The target is the multiple antibiotic resistance protein MarA, from Pseudomonadota.

Target sequence: MKNRKDFVNDLIIWINKNIEMPLKIDDVAIRSGYSKWHLQRLFFSETGRSLGGFIREKKLCLILEAVITTNEPLINIAMRFGFDSQQSLTRAFRKRYNVPPHRYRKNAVNIKSKSSREQGNYSYHKDDFLNL

Starting nanobody, numbered sequentially along the chain: QVQLVESGGGLVQPGGSLRLSCVASGFPPYVIPYLVFGWFRQAPGKEREGLSLIMTLRTEITSYSDSVKGRFTISRDNAKNTVYLQMNSLKPEDTAVYYCVARDLLSEDGYDYWGQGTQVTVSS

Structure prediction before any mutation:
């Protein structure tokens, strides 16, 4: 449905704007005017993705980038993305990327600090694709 | 329908250069920044080999295998949703089918999308 697709696209834009905050499904439901149940069903029907999973994966992608490309303390990253503690961030990160964020940062610093001429081979997680 | 289409393969002399292109289509616009692209190759009788990857969220992150480091350069044009592999100082052992691969980092299932492959032959 064009109107439903446009609504979901606008919602995704809003989620992107607010992703670096303690964003919960309740907050998205309030913004949308739908019940949580209807919103989750609508989002899934239009995207093929669970709303909670979409938010979680998007946060973890941005957390990965922050870990690789900055020296921001992990506790500050955790608070910014709405984790209750550095420990809960570490658990979610390790579950997704197989390596805790502090260890990942050590390896990624070498990759970022080297130009394209001197990049090392580092394993960032155990998935075959990303183990270059 | 998601598609990755490679082009730019062919026959080249040792020491020569080629530039491979991979055009990605069929992804929702909100997914595009969250795509990780890579290049793999497979020579006859050998296992496939990962060569390079690129991720361009807010900053560009690249990685290379030791076998191509210093000779190959991966790049991405987000406006064209196209990924390139610049291959310099080519050697006969670079002869292989080259594949463009993409992973959607927002996907929970972790499926990779593969192109059809393009043949590169390095020979006199």
């Amino acid at each position: 449905m064009k109107n439903r697709k446009d609504f979901v696209n606008d919602l995704i834009i809003w989620i992107n704007k607010n992703i670096e905050m303690p964003l919960k499904i309740d907050d998205v439901a309030i913004r949308s005017g739908y019940s949580k149940w209807h919103l989750q069903r609508l989002f899934f029907s239009e995207t093929g993705r669970s709303l909670g999973g979409f938010i979680r994966e998007k946060k973890l992608c941005l957390i990965l980038e922050a870990v690789i490309t900055t020296n921001e303390p992990l506790i500050n990253i955790a608070m910014r993305f709405g984790f209750d503690s550095q420990q809960s961030l570490t658990r979610a990160f390790r579950k997704r990327y197989n390596v805790p964020p502090h260890r990942y940062r050590k390896n990624a610093v070498n990759i970022k600090s080297k130009s394209s001429r001197e990049q090392g081979n580092y394993s960032y997680h155990k998935d075959d694709f990303l183990n270059l | 329908q998601v598609q990755l289409v490679e082009s730019g393969g062919g026959l080249v002399q040792p020491g020569g250069s080629l530039r491979l292109s991979c055009v990605a289509s069929g992804f929702p616009p909100y997914v595009i920044p969250y795509l990780v692209f890579g290049w793999f190759r497979q020579a006859p009788g050998k296992e496939r080999e990962g060569l390079s990857l690129i991720m361009t969220l807010r900053t560009e992150i690249t990685s290379y295998s030791d076998s191509v480091k210093g000779r190959f350069t991966i790049s991405r044009d987000n406006a064209k949703n196209t990924v390139y592999l610049q291959m310099n100082s080519l050697k006969p052992e670079d002869t292989a089918v080259y594949y463009c691969v993409a992973r959607d980092l927002l996907s929970e299932d972790g499926y990779d999308y593969w192109g059809q492959g393009t043949q590169v032959t390095v020979s006199s």

Every structure and binding outcome here is a computer prediction rather than a measurement.

The first variant makes two edits to the nanobody, L53W and S107W. Leu53, in CDR2, rests against MarA's Leu132, while Ser107, in CDR3, only grazes MarA's Arg49 and Arg96. How does its predicted affinity compare with that of the starting design?

Result: It falls short, so the start remains our working design. No reliable bound arrangement emerges. Two bulky indole rings may crowd the interface, but we cannot separate their effects.

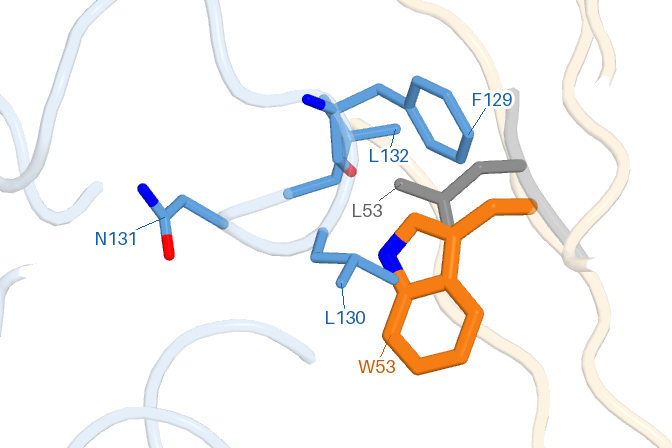
L53W near MarA's Phe129 and Leu132, with the old side chain gray, the new one orange and target residues blue. Throughout, dashed lines are the polar contacts of just the one model drawn; the discussion ignores those that don't recur across predictions.

Now take L53V with L57I, both in CDR2. Leu53 touches MarA's Leu132, and Leu57 lies against Cys61 and Glu65 on a target helix. Gain, loss or no change?

Result: A predicted gain, and both edits enter the working design. Val53 touches the target's Val109 and Phe129 as well as Leu132, while Ile57 keeps leucine's partners. Compact, beta-branched side chains may fit these surfaces more snugly, though either edit could be responsible.

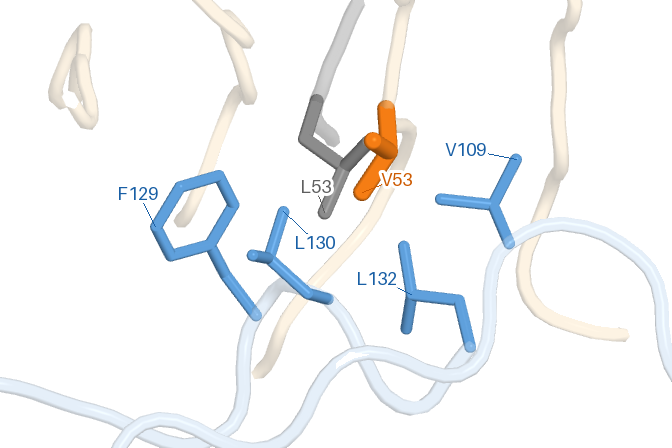
L53V beside the target's Val109, Phe129, Leu130 and Leu132.

The binder's Gly38, in CDR1, just brushes MarA's Phe129. Its Arg58, in CDR2, forms salt bridges with the target's Glu20 and Glu65, touches Leu62 and makes a backbone hydrogen bond to Glu65. What do G38L and R58Y together do to the interaction?

Result: They are predicted to loosen it greatly, leaving no dependable pose, and are dropped. Tyrosine cannot replace a positive charge between two carboxylates, and leucine may not fit where glycine sat.

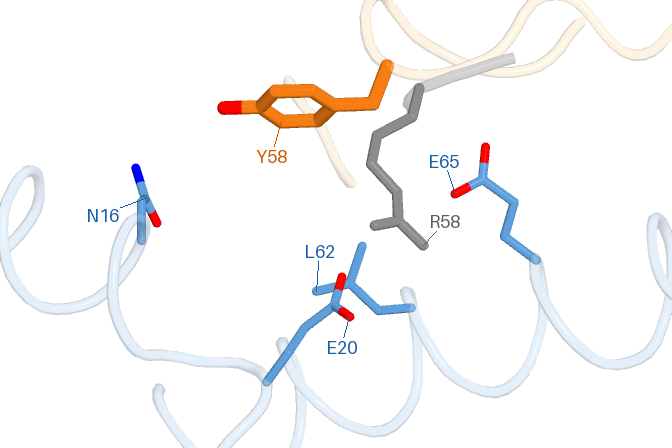
R58Y, laid onto the earlier design's pose, near MarA's Glu20, Leu62 and Glu65.

In CDR3, Leu106 nestles against the target's Phe54 and Lys58 and makes a backbone hydrogen bond to Arg49. Does L106Q weaken the interaction?

Result: Yes, the modelled interaction weakens sharply, so leucine stays. The nanobody can no longer be placed with confidence. A polar amide is probably a poor substitute for a hydrocarbon beside an aromatic ring and the aliphatic stem of a lysine.

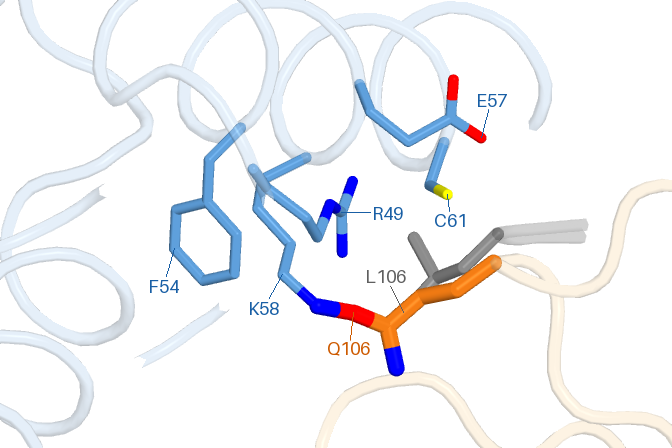
L106Q among MarA's Arg49, Phe54, Glu57 and Lys58.

Tyr34, in CDR1, hydrogen-bonds to MarA's Lys58 and leans on both Lys58 and Cys61. Y34F removes its hydroxyl, while I57L restores the original leucine beside the target's Cys61 and Glu65. Does the pair help, hurt or leave things as they are?

Result: It hurts predicted binding badly, yields no trustworthy pose and is set aside. Since the starting design accommodates Leu57, suspicion falls on Y34F, but this variant does not isolate it.

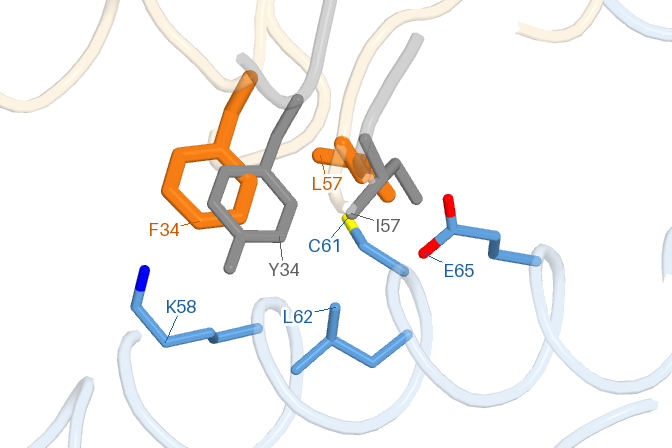
Y34F and I57L along the target's Lys58, Cys61, Leu62 and Glu65.

The binder's Glu60, in CDR2, has no lasting contact with MarA. If the E60V variant were made, would it lose grip on the target?

Result: No, its grip is expected to tighten, and E60V is carried forward. Valine finds no steady partner either, so its contacts do not explain the gain. The pose shifts: binder Arg58 now also presses against target Glu65, and binder Tyr34 loses its hydrogen bond to target Lys58. That bond therefore seems dispensable, at least in this pose.

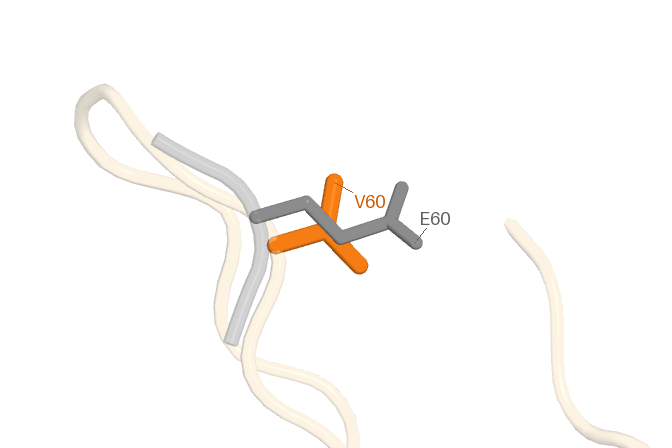
E60V, with no target residue near enough to be drawn.

Tyr30, in CDR1, lies against MarA's Ile12, Arg49 and Phe54. Y30A trims it to a methyl group. How does this variant compare with the working design in predicted affinity?

Result: It falls far short, and tyrosine is retained. No convincing complex emerges, plausibly because alanine is too small to cover the largely nonpolar patch that the ring spans.

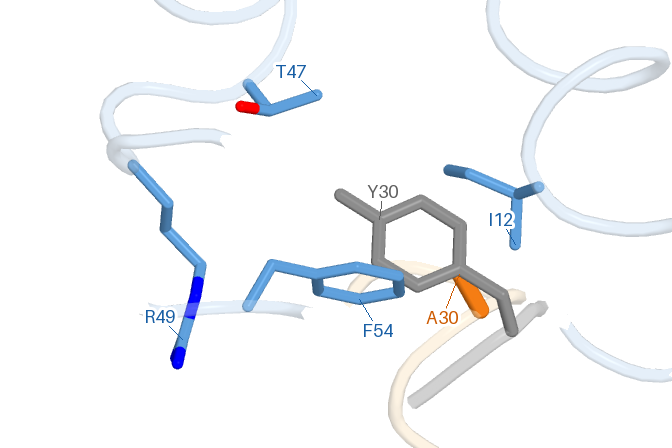
Y30A facing MarA's Ile12, Thr47, Arg49 and Phe54.

Return to the binder's Ile57, which sits on the target helix at Cys61 and Glu65. Gain, loss or no change from I57Y?

Result: A large predicted loss, with no settled pose, so Ile57 stays. Both leucine and isoleucine can occupy this site, which suggests room for a medium aliphatic group but not for a long, rigid phenol.

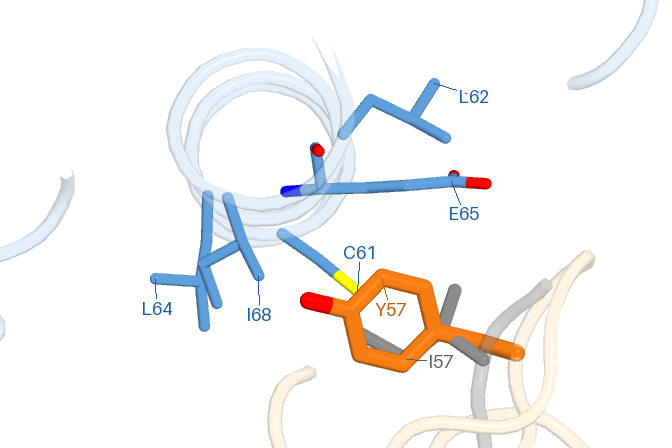
I57Y near the target's Cys61, Leu64, Glu65 and Ile68.

Y30Q replaces the binder ring that covers MarA's Ile12, Arg49 and Phe54. R58V replaces the arginine that pairs with MarA's Glu20 and Glu65 and touches Leu62. What do the two edits do to the interaction?

Result: They loosen the computed interaction severely and are discarded. There is no reliable pose to inspect. Losing the aromatic surface, the salt bridges or both could account for this.

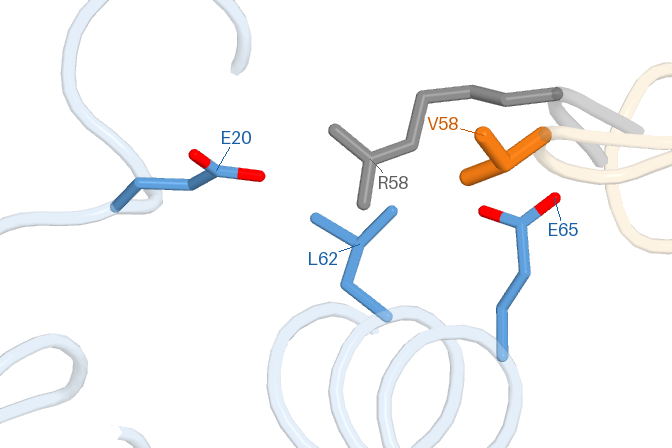
R58V, superimposed on the earlier design's pose, beside MarA's Glu20, Leu62 and Glu65.

Thr59, in CDR2, hydrogen-bonds to the target's Glu65 through both backbone and side chain. Gly110, in CDR3, has no consistent partner. Do T59F and G110N together weaken the interaction?

Result: No, the predicted interaction tightens, and both join the working design. Phe59 keeps the backbone bond and spreads across MarA's Glu65, Thr69, Gln119, Gly120 and Tyr122, while Asn110 hydrogen-bonds to MarA's Arg96. As the pose shifts, binder Ser63 loses its bond to the backbone of target Leu132, and binder Leu106 leaves target Glu57. The new contacts apparently outweigh these losses, though neither edit can claim the credit alone.

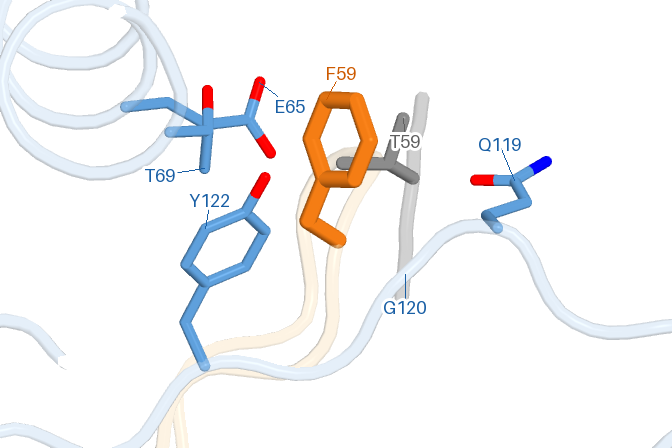
T59F among the target's Glu65, Thr69, Gln119, Gly120 and Tyr122.

In CDR3, Leu106 now rests on MarA's Lys58, and Ser107 makes a backbone hydrogen bond to MarA's Arg96. L106E and S107K give both positions a charge. Helpful, harmful or neutral?

Result: Very harmful to predicted binding, and neither is kept. Yet Glu106 forms a salt bridge with target Lys58 and a backbone bond to Arg49, and Lys107 preserves the bond to Arg96. Elsewhere, binder Tyr30 parts from target Arg49, while binder Glu108 loses target Ser50 and Gly53 and approaches the like charge of Glu57. One new salt bridge may not repay that disruption and the cost of stripping water from charged groups.

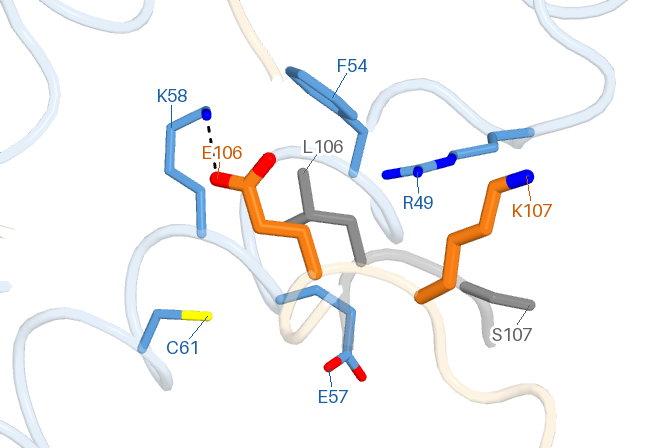
L106E and S107K near MarA's Arg49, Phe54, Glu57 and Lys58.

L105V and L106M keep this stretch of CDR3 nonpolar. Leu105 touches the target's Cys61 and makes a backbone bond to Arg96, while Leu106 meets the target's Lys58. Would this variant lose grip?

Result: Yes, its modelled grip loosens drastically, with no credible pose, so both leucines remain. Hydrophobicity alone seems insufficient: valine may reach too little of the surface, or flexible methionine may fit it poorly.

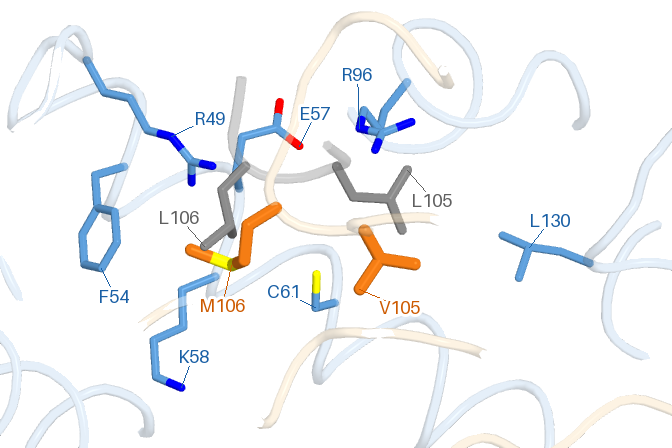
L105V and L106M beside the target's Phe54, Lys58, Cys61 and Arg96.

The binder's Ile61, in CDR2, contacts MarA's Ile68 and Phe129. How does the I61Y variant compare with the working design in expected affinity?

Result: It falls short and is not adopted. In a shifted pose, Tyr61 touches the target's Ile68 and Thr69 but not Phe129. Binder Tyr34, Met55 and Arg58 pick up contacts, while binder Glu108 loses target Gly53. The larger ring may push the nanobody into a poorer overall fit.

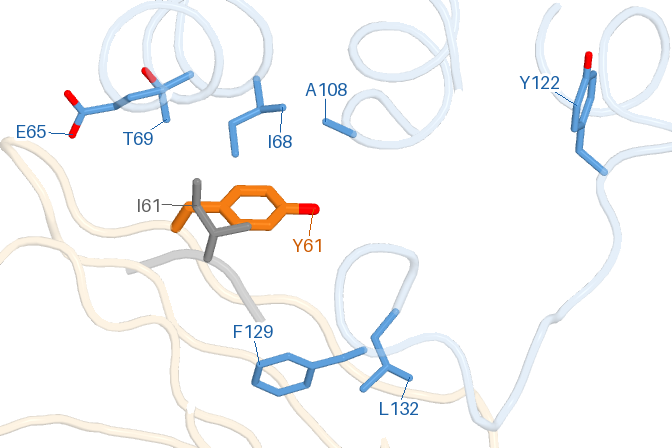
I61Y near MarA's Ile68, Thr69, Tyr122 and Phe129.

I61V shortens that same side chain next to MarA's Ile68 and Phe129. It comes with E108P in CDR3, where Glu108 hydrogen-bonds to the target's Ser50, touches Gly53 and forms a salt bridge with Arg56. Gain, loss or no change?

Result: A predicted loss, so the working design stands. The pose moves, Val61 retains only target Ile68, and Pro108 gives up glutamate's partners to lie against target Glu57, which binder Leu106 also regains. Valine's shorter reach and the missing polar bonds are both plausible causes.

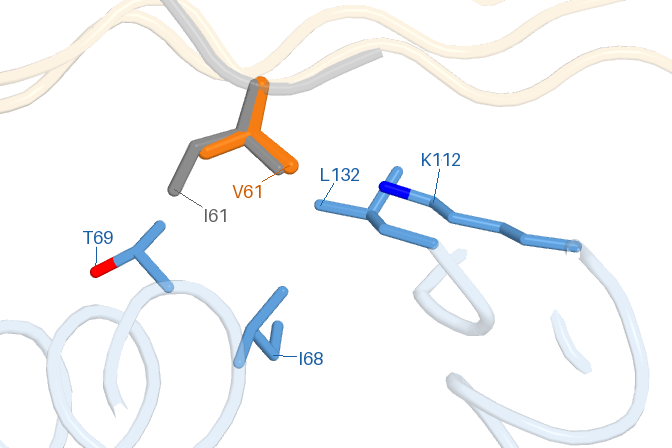
I61V, with the old binder laid onto the new pose, near MarA's Ile68, Thr69, Lys112 and Leu132.

The binder's Phe59 spans the target's Glu65, Thr69, Gln119, Gly120 and Tyr122. What does F59R, which places a positive charge near that glutamate, do to the interaction?

Result: It loosens the predicted interaction, and phenylalanine stays. Arg59 holds on to MarA's Glu65 and Thr69 and hydrogen-bonds to the Thr69 backbone, but forms no salt bridge and loses Gln119, Gly120 and Tyr122. The shifted pose also brings binder Arg58 onto target Leu62. A flat aromatic face probably suits this site better than a flexible cation.

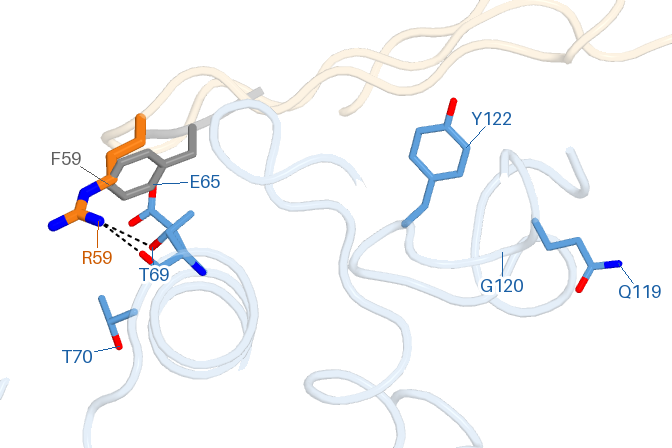
F59R among the target's Glu65, Thr69, Gln119, Gly120 and Tyr122.

The best design overall carries L53V, L57I, T59F, E60V and G110N. It is predicted to bind far better than the start, with a confidently modelled interface.

Final sequence: QVQLVESGGGLVQPGGSLRLSCVASGFPPYVIPYLVFGWFRQAPGKEREGLSVIMTIRFVITSYSDSVKGRFTISRDNAKNTVYLQMNSLKPEDTAVYYCVARDLLSEDNYDYWGQGTQVTVSS

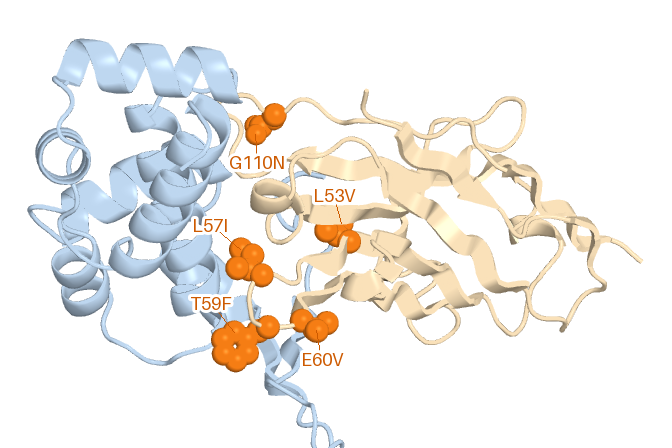
The final complex, with MarA pale blue, the nanobody pale orange and the side chains that differ from the start as orange spheres.

What, then, does MarA want from a binder? In CDR1, the predictions favor Tyr30 over the target's Ile12 and Phe54 and, less certainly, Tyr34 against Lys58 and Cys61. In CDR2, they favor modest aliphatic side chains at 53, 57 and 61, arginine at 58 between the target's Glu20 and Glu65, and phenylalanine at 59 reaching toward Tyr122. Valine is preferred to glutamate at 60, and in the final model the backbones of binder Val60 and Thr62 pair with the target strand carrying Tyr122 and Tyr124.

In CDR3, the favored design keeps leucines at 105 and 106 against the target helix, with Asp104, Glu108 and Asn110 meeting MarA's Arg49, Arg56 and Arg96 respectively. Of these, only Leu106 is tested on its own.

The predictions disfavor trimming the binder's Tyr30, putting tyrosine at 57 or 61, making 106 polar, and trading well-fitted nonpolar surface for a charge merely because an opposite charge lies nearby.